Substitutions in a minibinder against a halobacterial DUF3194 protein

The target is a DUF3194 domain-containing protein from Halobacteria, possibly a single domain of it: MVDTETYTIEGPDGDTDELELPEGLVDTLAEQGEAPTTVVAEIALLSFVQRSHAIVHHAEGEVPADLEAINEKAEALFEERFGMTFEEATGHSH

The starting design was an 82-residue minibinder: QEYISIAEFVYEYDKSLLSLLKDPTFRRALKEAYKKILGGEEYYFDEEDEEGFVYLYMPRDVAILVFIVALRAYIKELKRAQ

A model of the two together, with the target as the first chain:
Amino acid sequence: MVDTETYTIEGPDGDTDELELPEGLVDTLAEQGEAPTTVVAEIALLSFVQRSHAIVHHAEGEVPADLEAINEKAEALFEERFGMTFEEATGHSH
Amino acid sequence: QEYISIAEFVYEYDKSLLSLLKDPTFRRALKEAYKKILGGEEYYFDEEDEEGFVYLYMPRDVAILVFIVALRAYIKELKRAQ
Repeated sequence: MVDTETYTIEGPDGDTDELELPEGLVDTLAEQGEAPTTVVAEIALLSFVQRSHAIVHHAEGEVPADLEAINEKAEALFEERFGMTFEEATGHSH
Repeated sequence: QEYISIAEFVYEYDKSLLSLLKDPTFRRALKEAYKKILGGEEYYFDEEDEEGFVYLYMPRDVAILVFIVALRAYIKELKRAQ
């Protein structure tokens, strides 16, 4: 039987949630020396940025200006975190 | 319940990323992510078709996780090469 481990997520208004994962899962995904919280945070960020990019850049028709601004910020946060642009990481221009 | 190839998944999810499936470094990251998430099962990795699509099959419900974990590993590899 595999025990669980818990990650606490605190939102901007002080709301919290708890994420339980099987012990060992995050460590399996981690590179040597990485904190488990870094692994979880980076998977979440990548998921959001990739989805935001797809919505903005592959929509048919006009994209609302607020979604474009959100995506621009998301890609900037990606670059800050990973040290390269999303376009550099995926071989994608635009 | 339902299986999908990684190429079909990427086409549905964000087809602009199909070129990643042609990158040997990304393919290695993908196989490692598959192994880590789906266990030590045999890999089904057919020869590429004429358009370079990869035939790695997995349950549809886990394809996004396999892809994102692979992408994260790929980015780390690119960073090491800098």

Every structure and effect on binding described here is a computational prediction, presumably a reasonable guess, and none was measured.

The first variant combined I68H, R72M and K76H in the binder's fourth helix. I68 had rested against the target's I43 and L46. R72 had formed salt bridges with target E34 and E42, hydrogen-bonded to the L29 backbone and lain against V39 and L46, while K76 had paired with the same glutamates and touched E31. The variant scored far below the starting design, which remained the reference, the best design so far. No reliable binding pose emerged. Removing positive charges beside an acidic patch and putting a polar ring against hydrophobic residues could both have hurt.

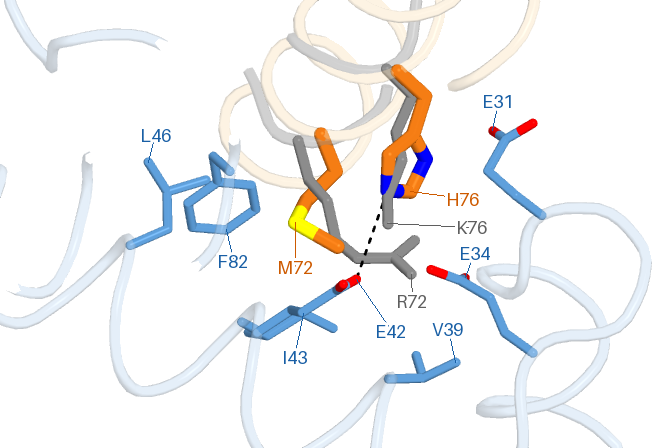
R72M and K76H near target E31, E34 and E42, with old side chains in gray, new ones in orange and target residues in blue. The close-ups each come from a single predicted structure, whose polar contacts are dashed; a bond that most other predictions lack is treated as absent in the text.

Y13W changed a tyrosine in the binder's first helix that had lain against target Q50 and R51, with a backbone hydrogen bond to R51. The substitution was predicted to be harmless but no help, and was not kept. Tryptophan touched the same residues and hydrogen-bonded to Q50, while binder D14 lost its own bond to Q50. The larger ring seemed to offer an even trade.

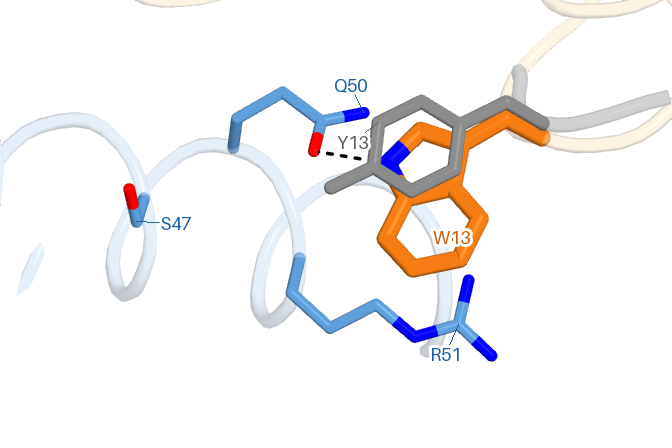
Y13W beside target S47, Q50 and R51.

Next came R72G with K79R. R72 had bridged target E34 and E42, whereas K79, farther along the fourth helix, had only grazed F82 and M84. This pair scored below the reference, and the model could not place it with confidence. Glycine removes both the arginine's charge and its long aliphatic stem, and tends to destabilize helices, so it was the likelier cause, although K79R was not tested separately.

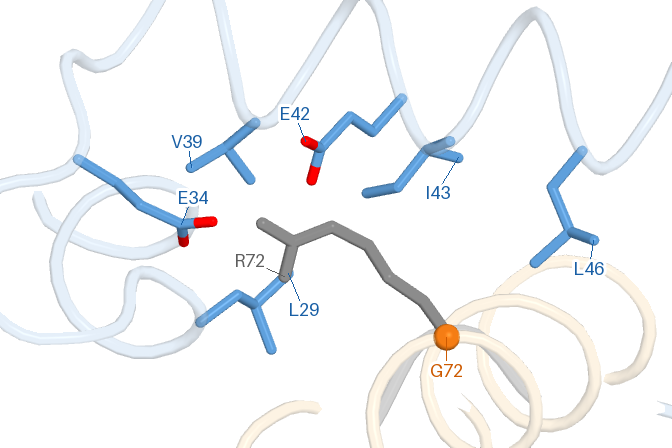
R72G among target L29, E34, V39, E42, I43 and L46.

S19R, L20F and L78F were then made together. In the binder's second helix, S19 had brushed target T90 and L20 had sat against it; in the fourth, L78 had contacted M84 and A89. The combination was predicted to be harmful and was dropped. Its pose was too uncertain to yield contacts. All three side chains grew, so crowding near the target's last helix was one possible explanation.

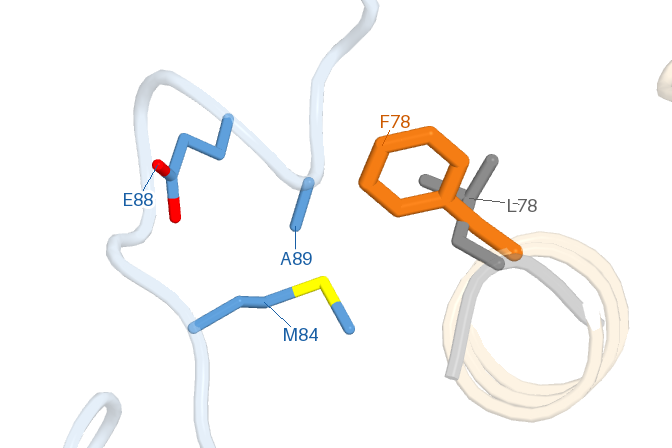
L78F near target M84, E88 and A89.

Another variant paired Y13F, at the tyrosine beside target Q50 and R51, with L71F, at a fourth-helix leucine that had touched L46. It scored level with the reference and was set aside. F13 stayed against Q50 and R51 without the backbone hydrogen bond. F71 reached target L46, Q50, F78, F86, A89 and T90, but binder I75 lost touch with A89. The ring apparently fitted this largely hydrophobic surface, yet broader contact brought the pair no net gain.

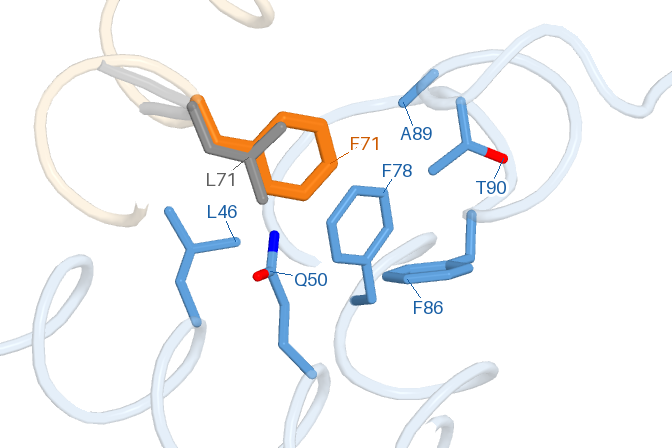
L71F with target L46, Q50, F78, F86, A89 and T90.

Y13M, made alone, again replaced the tyrosine lying along target Q50 and R51. It scored above the starting design and became the reference. Methionine kept only the Q50 contact, and binder D14 lost its hydrogen bond to that residue, but binder K79 settled against target F82 and M84. Since neither aromatic replacement had helped, a flexible side chain may have let the binder seat better, though the contacts did not establish this.

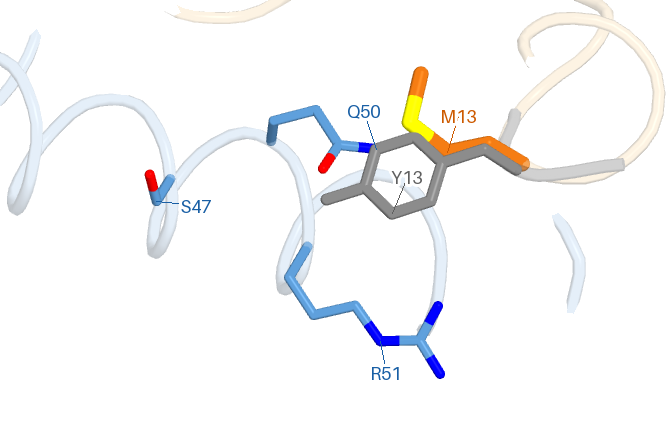
Y13M next to target S47, Q50 and R51.

A73S altered a fourth-helix alanine that had made no consistent contact with the target. The prediction was essentially unchanged, and alanine stayed. Serine did not engage the target either, which probably explains why its hydroxyl mattered so little.

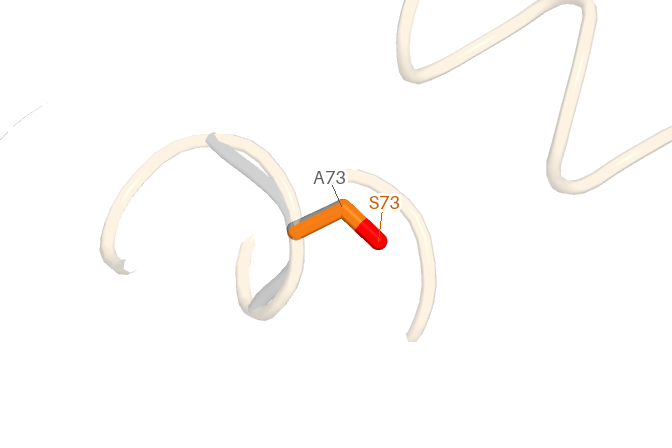
A73S, with no target residue close enough to be drawn.

D14T fell in the loop between the binder's first two helices. In the reference, D14 had hydrogen-bonded to target H53 and H58 and nestled against A54 and H58. This single substitution was predicted to be very harmful and was discarded. The variant had no dependable pose. Threonine is uncharged and branches close to the backbone, so it probably could not replace the carboxylate between the histidines, and it may also have reshaped the loop.

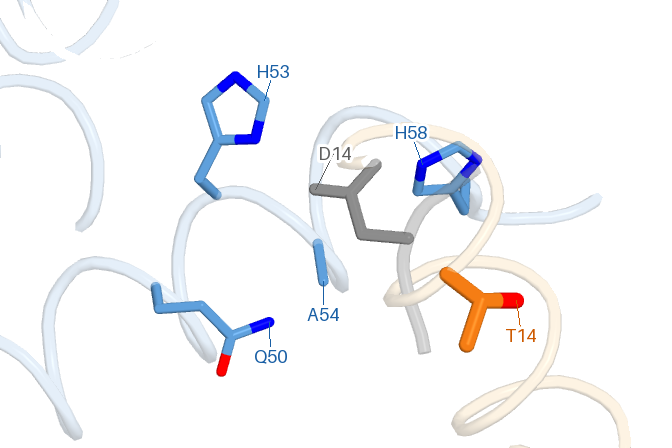
D14T, laid onto the earlier design's pose, near target Q50, H53, A54 and H58.

L65F and Y74H both lay in the fourth helix, where L65 had made no lasting target contact and Y74 had skimmed A89. Together they scored above the reference and were carried forward with Y13M. H74 hydrogen-bonded to the backbone of target A89, and F65 lightly touched L29 and I43, while binder K36 lost contact with L29. The new bond and the extra hydrophobic cover were both plausible contributors, and the variant could not separate them.

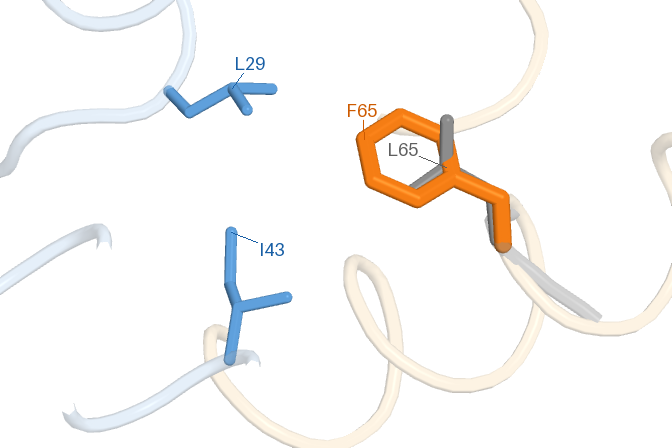
L65F beside target L29 and I43.

The next variant carried S16D, S19P and V62Q. In the second helix, S16 had by then formed hydrogen bonds to target H92, including one through the backbone, and S19 had grazed T90 and G91. V62, in the fourth helix, had not engaged the target. The set was predicted to be helpful, and all three entered the reference. D16 lay against target H53, H58 and H92 and hydrogen-bonded to H58 and H94. P19 kept the serine's light contacts, and Q62 remained clear of the target. A second carboxylate among the histidines was the most visible explanation, although proline might also have stiffened the start of the helix.

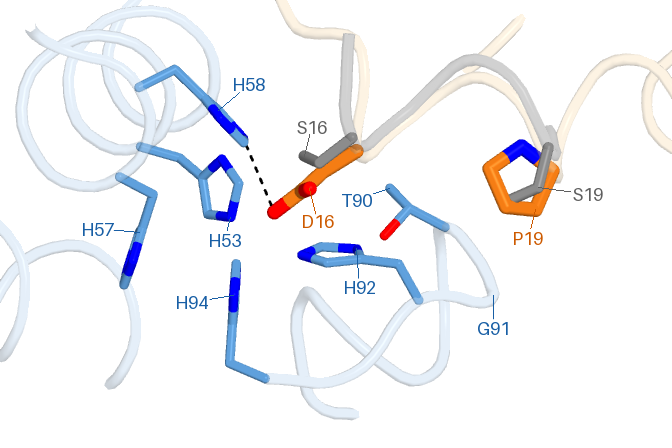
S16D and S19P near target H53, H57, H58, T90, G91, H92 and H94.

K15P, D23N and A73S followed. K15, at the start of the second helix, had brushed target H58, while loop residue D23 and helical A73 had no regular partners on the target. The variant scored about the same as the reference and was not adopted. P15 sat more firmly against H58, and the other two positions stayed out of the interface. Proline is often tolerated at the beginning of a helix, which may explain the lack of a penalty.

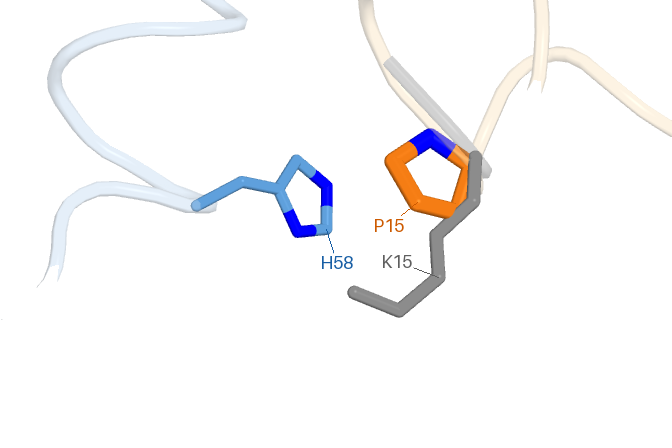
K15P beside target H58.

K36Y, K76Q and L78M were tried together. K36, in the binder's third helix, had touched target T28 and hydrogen-bonded to its backbone. K76 had contacted E31 and formed salt bridges with E34 and E42, and L78 had leaned on M84. The result fell far below the reference. Y36 only grazed T28, and Q76 still touched E31 but exchanged its salt bridges for a hydrogen bond to E34. M78 reached both M84 and A89, while binder K79 lost target F82. Giving up lysines against such an acidic target probably accounted for much of the loss, though no substitution was isolated.

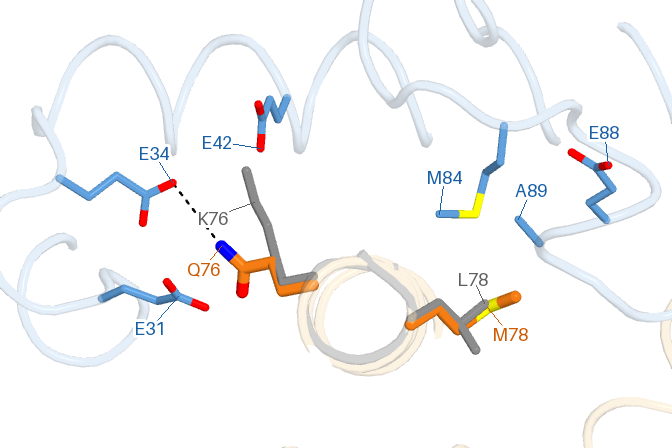
K76Q and L78M with target E31, E34, E42, M84, E88 and A89.

Y11E, in the first helix, was combined with A73S. Neither original residue had been in regular contact with the target. The pair was predicted to be neutral, and the reference stood. E11 stayed out of the interface and S73 merely brushed target E31, so there was seemingly little to gain or lose.

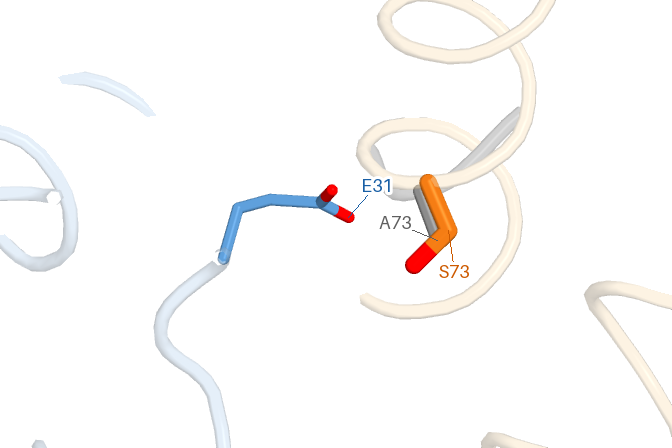
A73S near target E31.

Y3L changed a residue of the binder's first strand that had not engaged the target, and came with K15P, at the lysine grazing target H58. This variant scored on a par with the reference and was not retained. L3 found no partner, and P15 again rested on H58, a contact apparently too modest to matter.

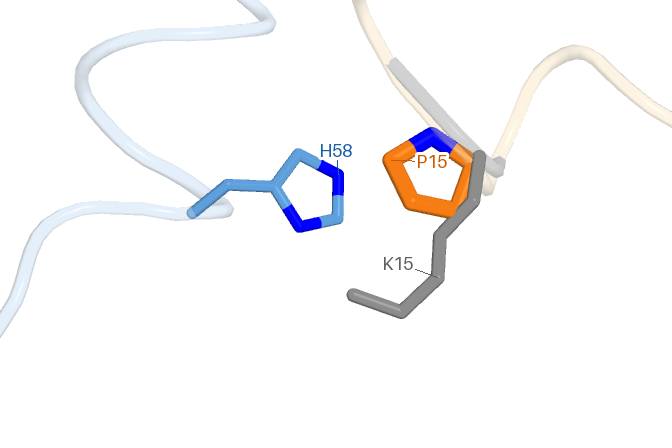
K15P next to target H58.

I68L, L71N and R72I reworked the middle of the fourth helix. I68 had contacted target I43, L46 and S47, and L71 had lightly touched L46 and T90. R72 still held its salt bridges to E34 and E42 and its bond to the L29 backbone. The combination was predicted to be strongly harmful and was rejected. L68 preserved the isoleucine's contacts, N71 met L46, and I72 lay against target E42, I43, L46 and F82 with none of the arginine's polar bonds. Binder F67 took over from M13 at target Q50, and binder K36 and H74 lost their hydrogen bonds to the target backbone. As in the other variants lacking R72, nonpolar contact or empty space seemed a poor exchange for its charge, though asparagine in a hydrophobic setting may have added to the cost.

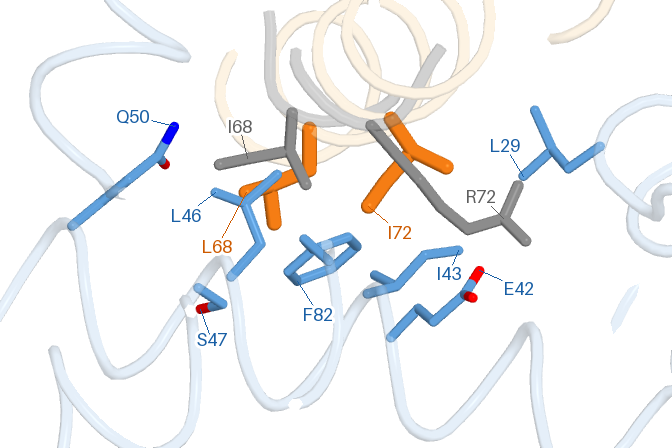
R72I and I68L among target L29, E42, I43, L46, S47, Q50 and F82.

F65I, L71Y and Q82E each replaced a lightly engaged binder residue. F65 had skimmed target L29 and I43, L71 had brushed L46 and T90, and the terminal Q82 had grazed G83 and M84. The variant scored far below the reference. I65 retained only a faint contact with I43, Y71 lay against target F86 and A89, and E82 lost touch with the target. Binder D16 gave up its hydrogen bond to H94 but gained a backbone bond to H92, and K36 regained L29. These shifts did not clearly explain so large a drop. Since an earlier variant had tolerated F71, ring size alone was an unlikely cause; burying the tyrosine hydroxyl, losing F65 or adding negative charge might each have contributed.

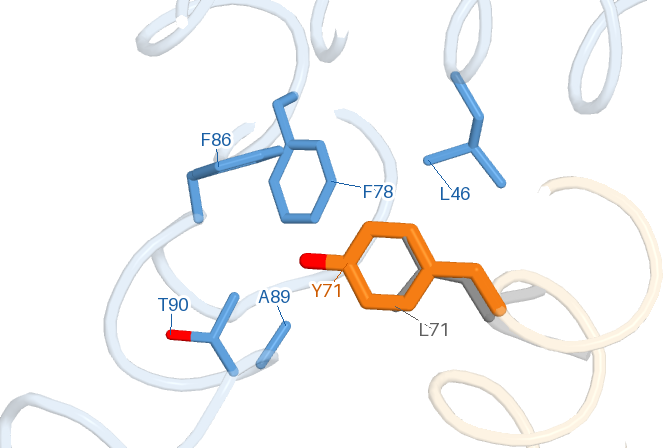
L71Y with target L46, F78, F86, A89 and T90.

K15P was then made alone, replacing the lysine that had lightly touched target H58. It was predicted to make no real difference, and lysine stayed. Proline once more sat against H58, supporting the inference that this position accepted either residue.

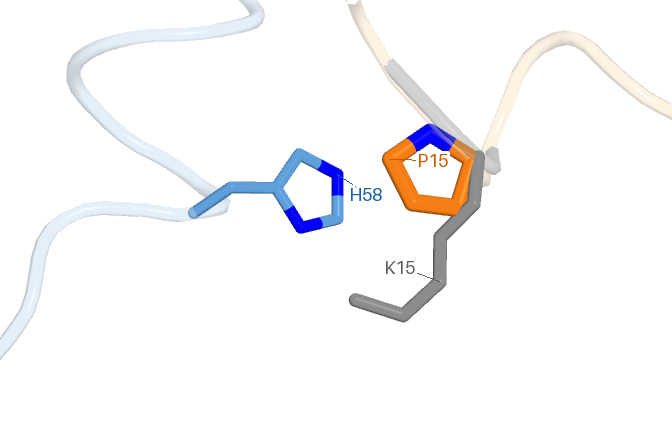
K15P and target H58.

The best design overall carried Y13M, S16D, S19P, V62Q, L65F and Y74H. It scored far above the starting design, and its interface was predicted with confidence.

Its sequence was: QEYISIAEFVYEMDKDLLPLLKDPTFRRALKEAYKKILGGEEYYFDEEDEEGFVYLYMPRDQAIFVFIVALRAHIKELKRAQ

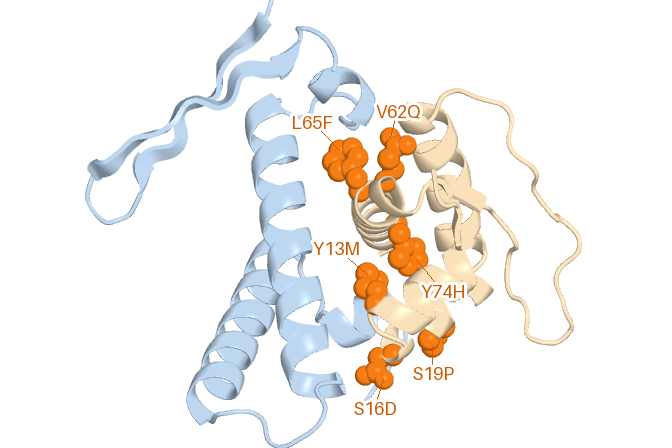
The final complex, with the target in pale blue, the binder in pale orange and side chains that differ from the start as orange spheres.

Taken together, the predictions favored a binder that matched three kinds of target surface. The acidic patch of E31, E34 and E42 called for long, positively charged side chains, supplied by binder R72, K76 and R80. Every variant that replaced R72 or K76 scored lower, though always with other substitutions present. The target's histidines, H53, H58, H92 and H94, were best met by aspartates at binder positions 14 and 16. The evidence was direct for D14, whereas D16 arrived as part of a group.

The hydrophobic surface around target L29, I43, L46, F78, F82 and M84 was covered by binder I68, V69, I75, L78 and the stem of K79, with F65 at the edge. Binder L17 and L20 covered target T90, and K36 and H74 offered hydrogen bonds to the backbone at T28 and A89. Beside target Q50, the predictions preferred methionine to an aromatic ring at binder position 13.

The changes to avoid, by these predictions, were threonine at binder position 14 and loss of the basic residues facing the glutamates. With less certainty, the same went for polar groups at 68 or 71 and for enlarging 19, 20 and 78 together. The substitutions tried at 3, 11, 15, 23 and 73 made little difference, and extra contacts alone did not reliably improve predicted binding.